Engineer: What surface does this 75-residue minibinder cover on the NEW3 domain-containing protein from Alcanivorax?

Target: MAKSGSEVRKLFVTLSQTGTPLPGNEAPVSEGLSLAVRFLVNDRPINPVSLTQGQDFTAQVTVTNTGSRLLEDVALTQILPSGWQLTSSRLDGSASNNEKVTYQDLRDDRVMHYFDLKPGSNNALTLSVDLNASFAGRFYLPAWTVEAMYDGRRQARSKGQWVEVKK

Starting binder: GREEYERIAADYRERLEALIRRYGTPPSLAEVMLGLVPMQAEKAYREGLSLREAAERVGAFLRLMRRIMRRMAAQ

Co-folded model of the target and the binder:
Amino acid sequence: MAKSGSEVRKLFVTLSQTGTPLPGNEAPVSEGLSLAVRFLVNDRPINPVSLTQGQDFTAQVTVTNTGSRLLEDVALTQILPSGWQLTSSRLDGSASNNEKVTYQDLRDDRVMHYFDLKPGSNNALTLSVDLNASFAGRFYLPAWTVEAMYDGRRQARSKGQWVEVKK
Amino acid sequence: GREEYERIAADYRERLEALIRRYGTPPSLAEVMLGLVPMQAEKAYREGLSLREAAERVGAFLRLMRRIMRRMAAQ
Repeated sequence: MAKSGSEVRKLFVTLSQTGTPLPGNEAPVSEGLSLAVRFLVNDRPINPVSLTQGQDFTAQVTVTNTGSRLLEDVALTQILPSGWQLTSSRLDGSASNNEKVTYQDLRDDRVMHYFDLKPGSNNALTLSVDLNASFAGRFYLPAWTVEAMYDGRRQARSKGQWVEVKK
Repeated sequence: GREEYERIAADYRERLEALIRRYGTPPSLAEVMLGLVPMQAEKAYREGLSLREAAERVGAFLRLMRRIMRRMAAQ
């Protein structure tokens, strides 16, 4: 066994274990629900990987029931990276097509929306969260998730990513 | 009547409060979660579900909230 192979072998014994994925390694999921995330400045799509400090922008989330049956009691959860501040949130689009929509007005970095969701793109629910890139630094934006209460297989998850707020 | 459904909601609200304390869920989110418990029981009452089915529904809600709280605490 080569000298370099010997030292790497000790590390590889540790690395051969299946462990919890690190931030940024979460895979997107879409089973019976779909989750589309867009970031907007002046209604135009932008990439939030790098933002200038002080930039106002919007995270727009669209949730669609891709199955054939009403999903009652669906929860969308969002965790914001520490460098972003929430300034407001609003529900857009086909709210009148869904039997129940619950908002929360949060002052922290954890947001939950709870709603019923009829099947089909005509009934997709769009939620907008207005944000400011307030604190310079590099932060992790975790995956956002949507999941149904009665059928845990009905879920969707965005891909997490690192983001930066530059001075 | 409705009183029995309200008792189910009260019991599960107490359980949710214990989970909120356990996971340190932020107060504003906790307030929303707690407010949804009676809504689940009221929905079961209006839909004519049996008391057993109502308890199962509110229990499923608690399991979902616990899953969310655990995930948020891990982040």

Analyst: Its second and third helices lie across strands bearing the target's T77, I79, M112 and Y114, and reach loops carrying E72, D73 and M149. All structures and binding outcomes here are computed, not measured.

Engineer: The binder's L29, in helix 2, touches the target's M112. Does L29M improve or worsen binding?

Analyst: It is predicted to worsen it. The candidate has no reliable placement on the target. Perhaps flexible methionine fits less snugly than branched leucine. The starting design remains the reference.

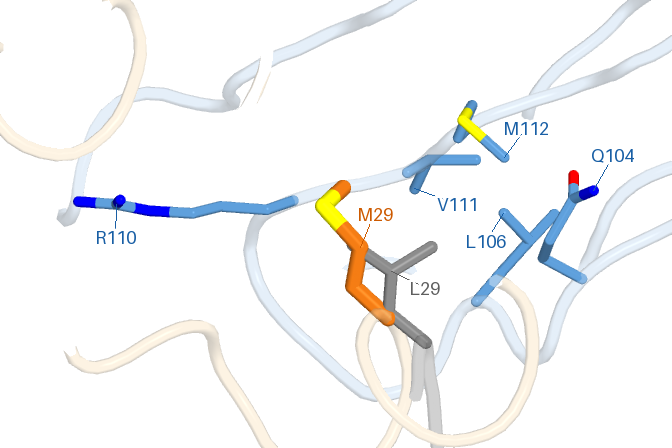
L29M near the target's R110, V111 and M112, with the old side chain gray, the new one orange and target residues blue. These views use one predicted model apiece and draw its polar contacts as dashes; some don't hold up in repeat predictions, and the text doesn't count them.

Engineer: Is L49E likely to make the binder stickier? L49 is a binder loop residue with no steady target contact.

Analyst: No, likely far less sticky, with no dependable pose. Contacts don't explain this, though a charge replacing leucine might disturb the binder's fold.

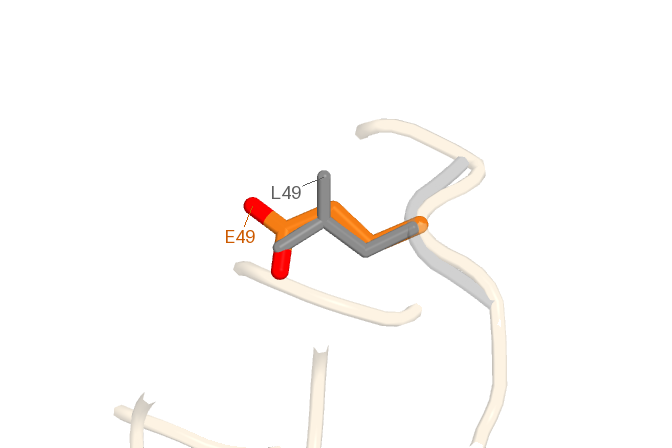
L49E overlaid on the reference pose, with no target residue close enough to draw.

Engineer: The binder's R57, in helix 3, forms a salt bridge with the target's E72 and both touches and hydrogen-bonds to Y150. How does R57Q look?

Analyst: Poor; predicted binding deteriorates sharply, and the docking becomes uncertain. Glutamine is shorter and neutral, so losing the salt bridge is a plausible cause.

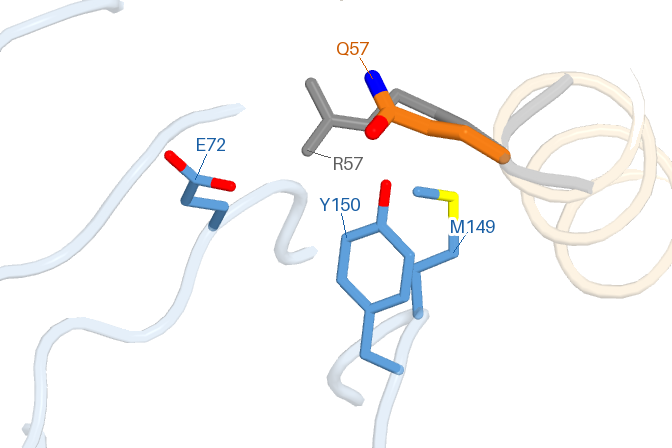
R57Q overlaid on the reference pose, by the target's E72, M149 and Y150.

Engineer: The binder's M72, late in helix 3, rests against the target's T77, I79 and R110, with a backbone hydrogen bond to R110. Would ordering M72F give me a better binder?

Analyst: Yes, a much better one by prediction. F72 keeps those contacts and adds the target's Y103 and M112, suggesting that a broad, rigid ring fills this patch more fully. Elsewhere, the binder's S28 gains a hydrogen bond to Y103, L64 meets A75 and I68 meets M112. Its P26 leaves R110, M33 leaves M112, and R71 loses its hydrogen bond to T145. This candidate becomes the reference.

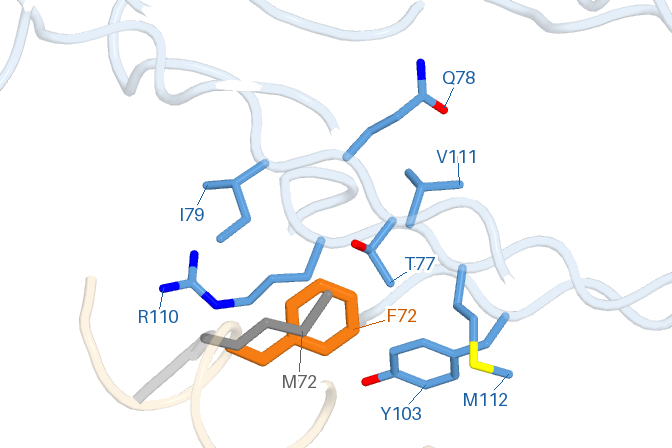
M72F among the target's T77, I79, Y103, R110 and M112.

Engineer: In helix 2, the binder's Q40 hydrogen-bonds to the target's D73 and Y114. Which way does Q40F shift affinity?

Analyst: Downward; affinity likely drops steeply, and no trustworthy pose emerges. Phenylalanine cannot replace the amide's hydrogen bonds and may crowd its polar partners.

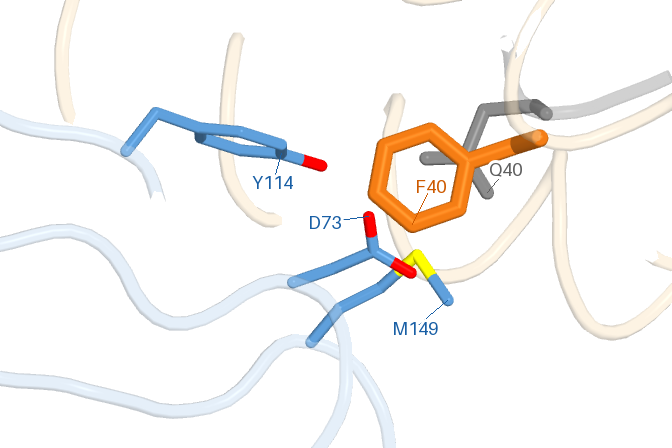
Q40F overlaid on the reference pose, by the target's D73, Y114 and M149.

Engineer: The binder's F72 sits against the target's T77, I79, Y103, R110 and M112. Does F72Y make it stick better?

Analyst: No, modelled binding gets much worse. Y72 retains T77, I79 and R110 and hydrogen-bonds to the target's V111 backbone, but loses Y103 and M112. The pose shifts, separating the binder's L36 from V101, K43 from D116 and L64 from A75. Accommodating the hydroxyl seems to cost more than its new bond repays.

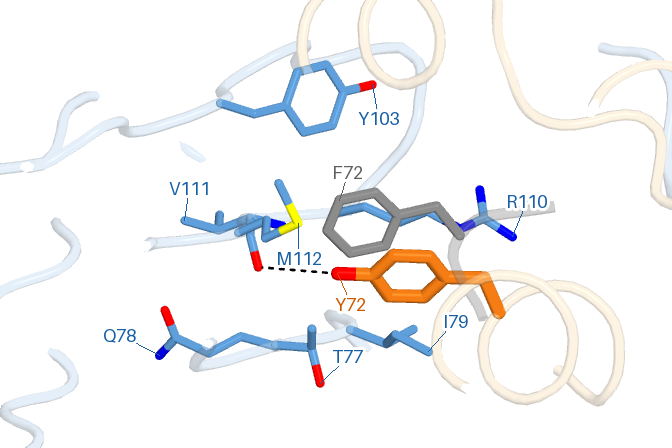
F72Y among the target's T77, I79, Y103, R110, V111 and M112.

Engineer: In the current reference, the binder's L29 touches the target's Y103. Does L29M improve or worsen binding here?

Analyst: It is predicted to worsen it greatly. M29 finds no steady partner, the binder's S28 loses its hydrogen bond to Y103, and F72 parts from Y103 and M112. Both backgrounds favor leucine, whose shape may help seat the neighboring residues.

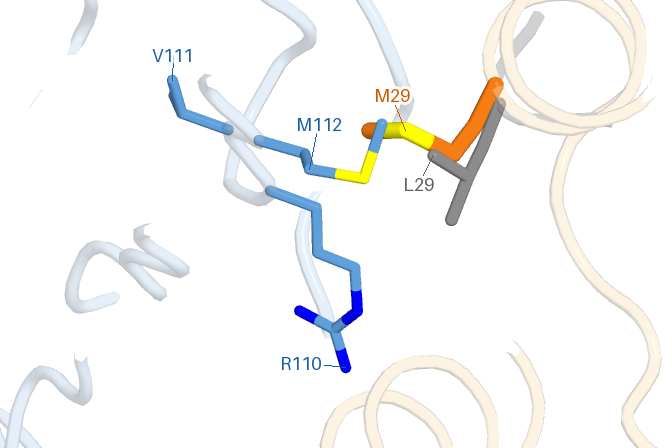
L29M near the target's R110, V111 and M112, with the reference binder overlaid on the new pose.

Engineer: The binder's R67, in helix 3, makes a salt bridge with the target's E147. Is R67Y likely to be stickier?

Analyst: No, likely much less sticky, and its position on the target is unresolved. Tyrosine offers the glutamate no positive charge, which probably accounts for the loss.

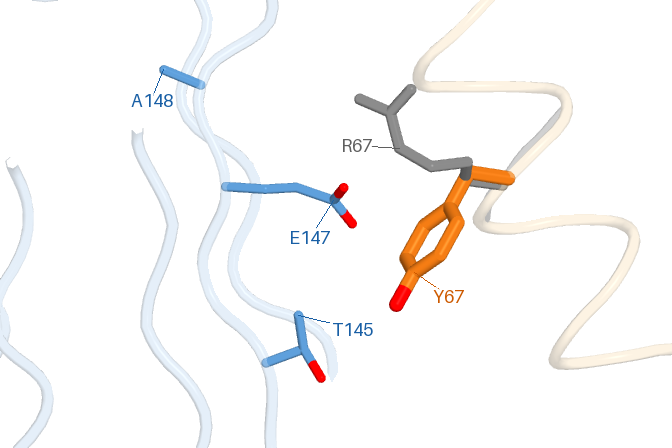
R67Y overlaid on the reference pose, by the target's T145, E147 and A148.

Engineer: The binder's last residue, Q75, lies against the target's I79 and P142. How does Q75R look?

Analyst: Poor; computed binding falls a long way, with no convincing arrangement of the pair. A positive charge may be unwelcome beside those nonpolar residues and the target's nearby R110.

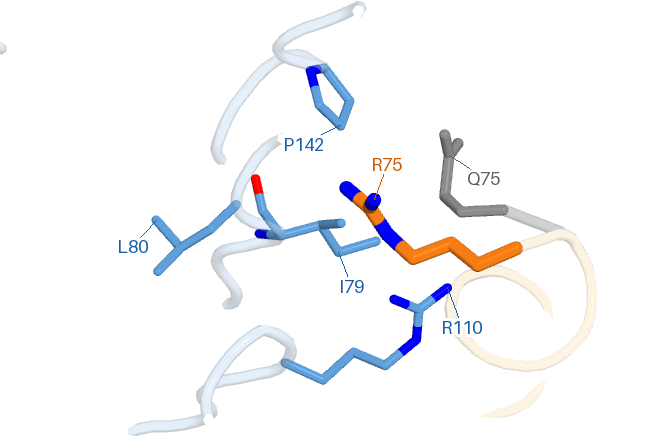
Q75R overlaid on the reference pose, by the target's I79, R110 and P142.

Engineer: Back to the binder's F72, on the target's patch around T77, I79 and M112. Would ordering F72D give me a better binder?

Analyst: No, the prediction is a far worse one. The binder adopts a different pose, where D72 has no lasting contact. Aspartate is short and costly to bury. Together with tyrosine and methionine, it suggests this site prefers a large, wholly nonpolar side chain.

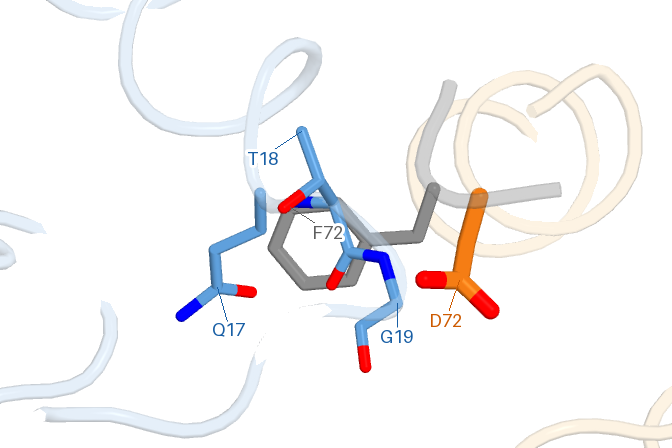
F72D near the target's Q17, T18 and G19, with the reference binder overlaid on the new pose.

Engineer: The binder's A60, in helix 3, touches the target's M149. Which way does A60W shift affinity?

Analyst: Downward; affinity likely drops heavily, leaving no credible pose. The helix runs close to the target's loop here, so there is probably too little room for tryptophan.

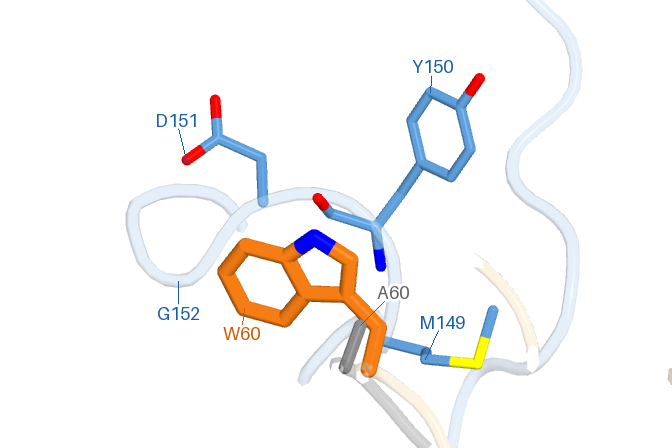
A60W overlaid on the reference pose, by the target's M149, Y150, D151 and G152.

Engineer: The binder's R57 now pairs with the target's E72 and leans on M149. Does R57V make it stick better?

Analyst: No, binding is expected to be far worse, and the complex is ill-defined. Valine, like glutamine, lacks arginine's reach and charge, pointing again to the salt bridge.

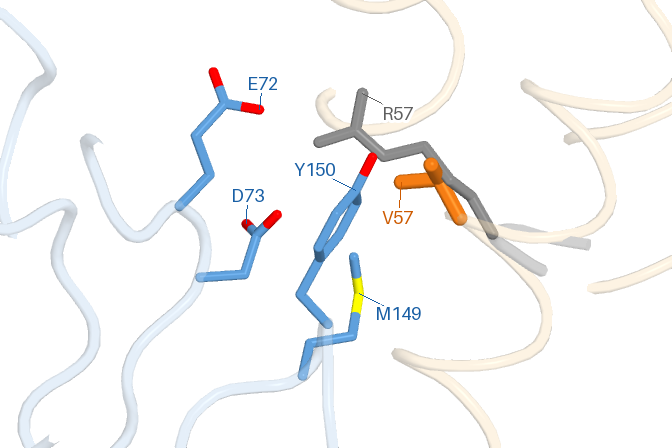
R57V overlaid on the reference pose, by the target's E72, D73, M149 and Y150.

Engineer: The binder's A18, in helix 1, has no regular target partner. Does A18R improve or worsen binding?

Analyst: It worsens it substantially in the prediction, with no secure placement. The interface offers no explanation; arginine might disrupt how the binder's helices fit together.

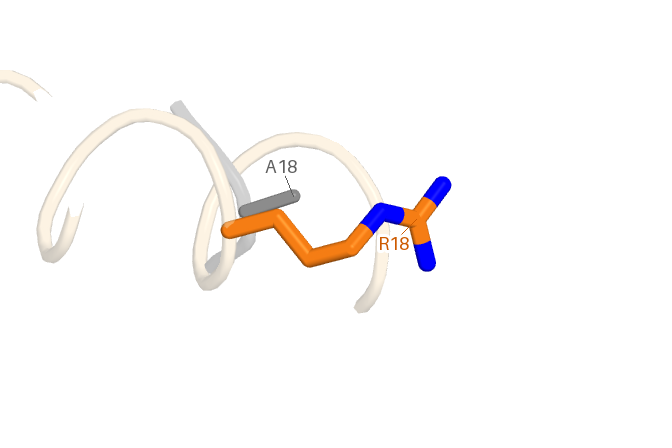
A18R overlaid on the reference pose, with no target residue within drawing range.

Engineer: The binder's V37, in helix 2, makes no consistent target contact. Is V37A likely to be stickier?

Analyst: No, likely far less sticky, and the binding mode is unclear. No direct contact accounts for it, but the smaller alanine could leave a gap within the binder.

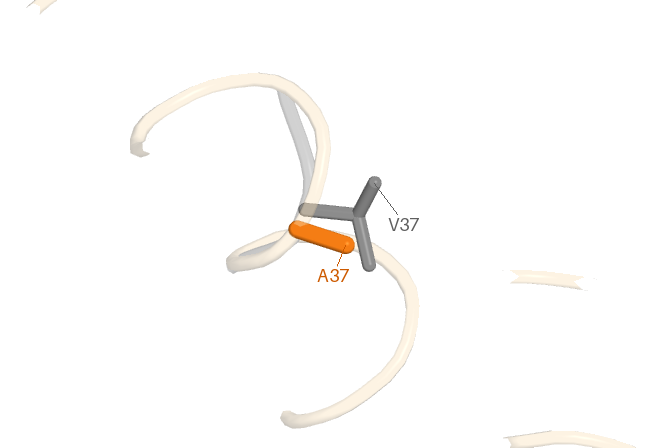
V37A overlaid on the reference pose, with no target residue near enough to show.

Engineer: The binder's E47, in helix 2, sits near the target's E72, another negative charge. How does E47R look?

Analyst: Promising: predicted binding improves. R47 forms a salt bridge with E72, so the gain probably comes from turning repulsion into attraction. The binder's S28 also gains a hydrogen bond to the target's D105, while F72 loses touch with Y103. This candidate becomes the reference.

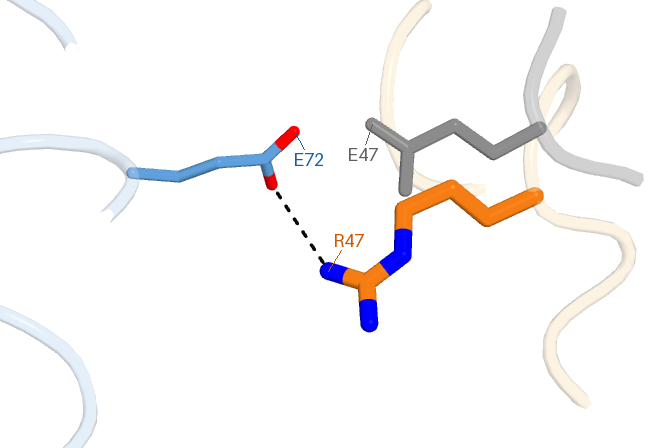
E47R beside the target's E72.

Engineer: Which design comes out best overall?

Analyst: The one carrying E47R/M72F. It is predicted to bind far better than the start, with a confidently modelled interface.

Final binder: GREEYERIAADYRERLEALIRRYGTPPSLAEVMLGLVPMQAEKAYRRGLSLREAAERVGAFLRLMRRIMRRFAAQ

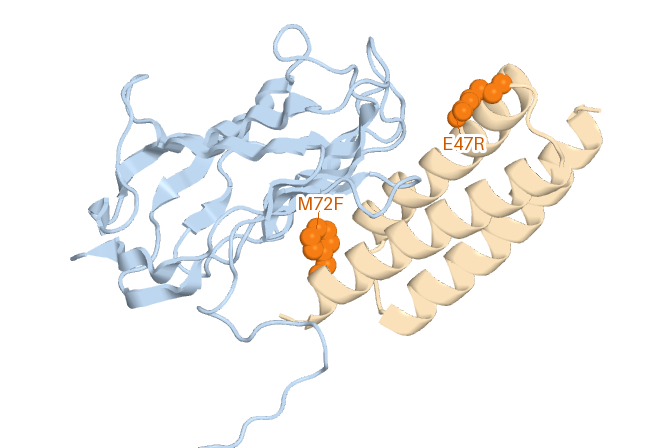
The whole final complex, with the target pale blue, the binder pale orange and the substituted side chains at 47 and 72 as orange spheres.

Engineer: What does this target want from a binder?

Analyst: The predictions favor nonpolar contact across the strands, with charge matching alongside. On the binder, that means phenylalanine at 72 against the target's T77 and I79, leucine at 29 against Y103 and M112, and a small residue at 60 beside M149. The binder's L36, F61, L64, M65 and I68 complete that surface, though no substitution tests them.

The target's acidic residues favor long, positive partners: the binder's R47 and R57 for E72, and R67 for E147, supported by the untested K43 and R71. Glutamine at binder position 40 supplies hydrogen bonds to D73 and Y114.

The predictions disfavor a hydroxyl or negative charge at binder position 72, methionine at 29, bulky rings at 40 or 60, arginine at 75, and neutral replacements at 57 or 67. They also favor keeping the binder's A18, V37 and L49, which seem to matter without steadily touching the target.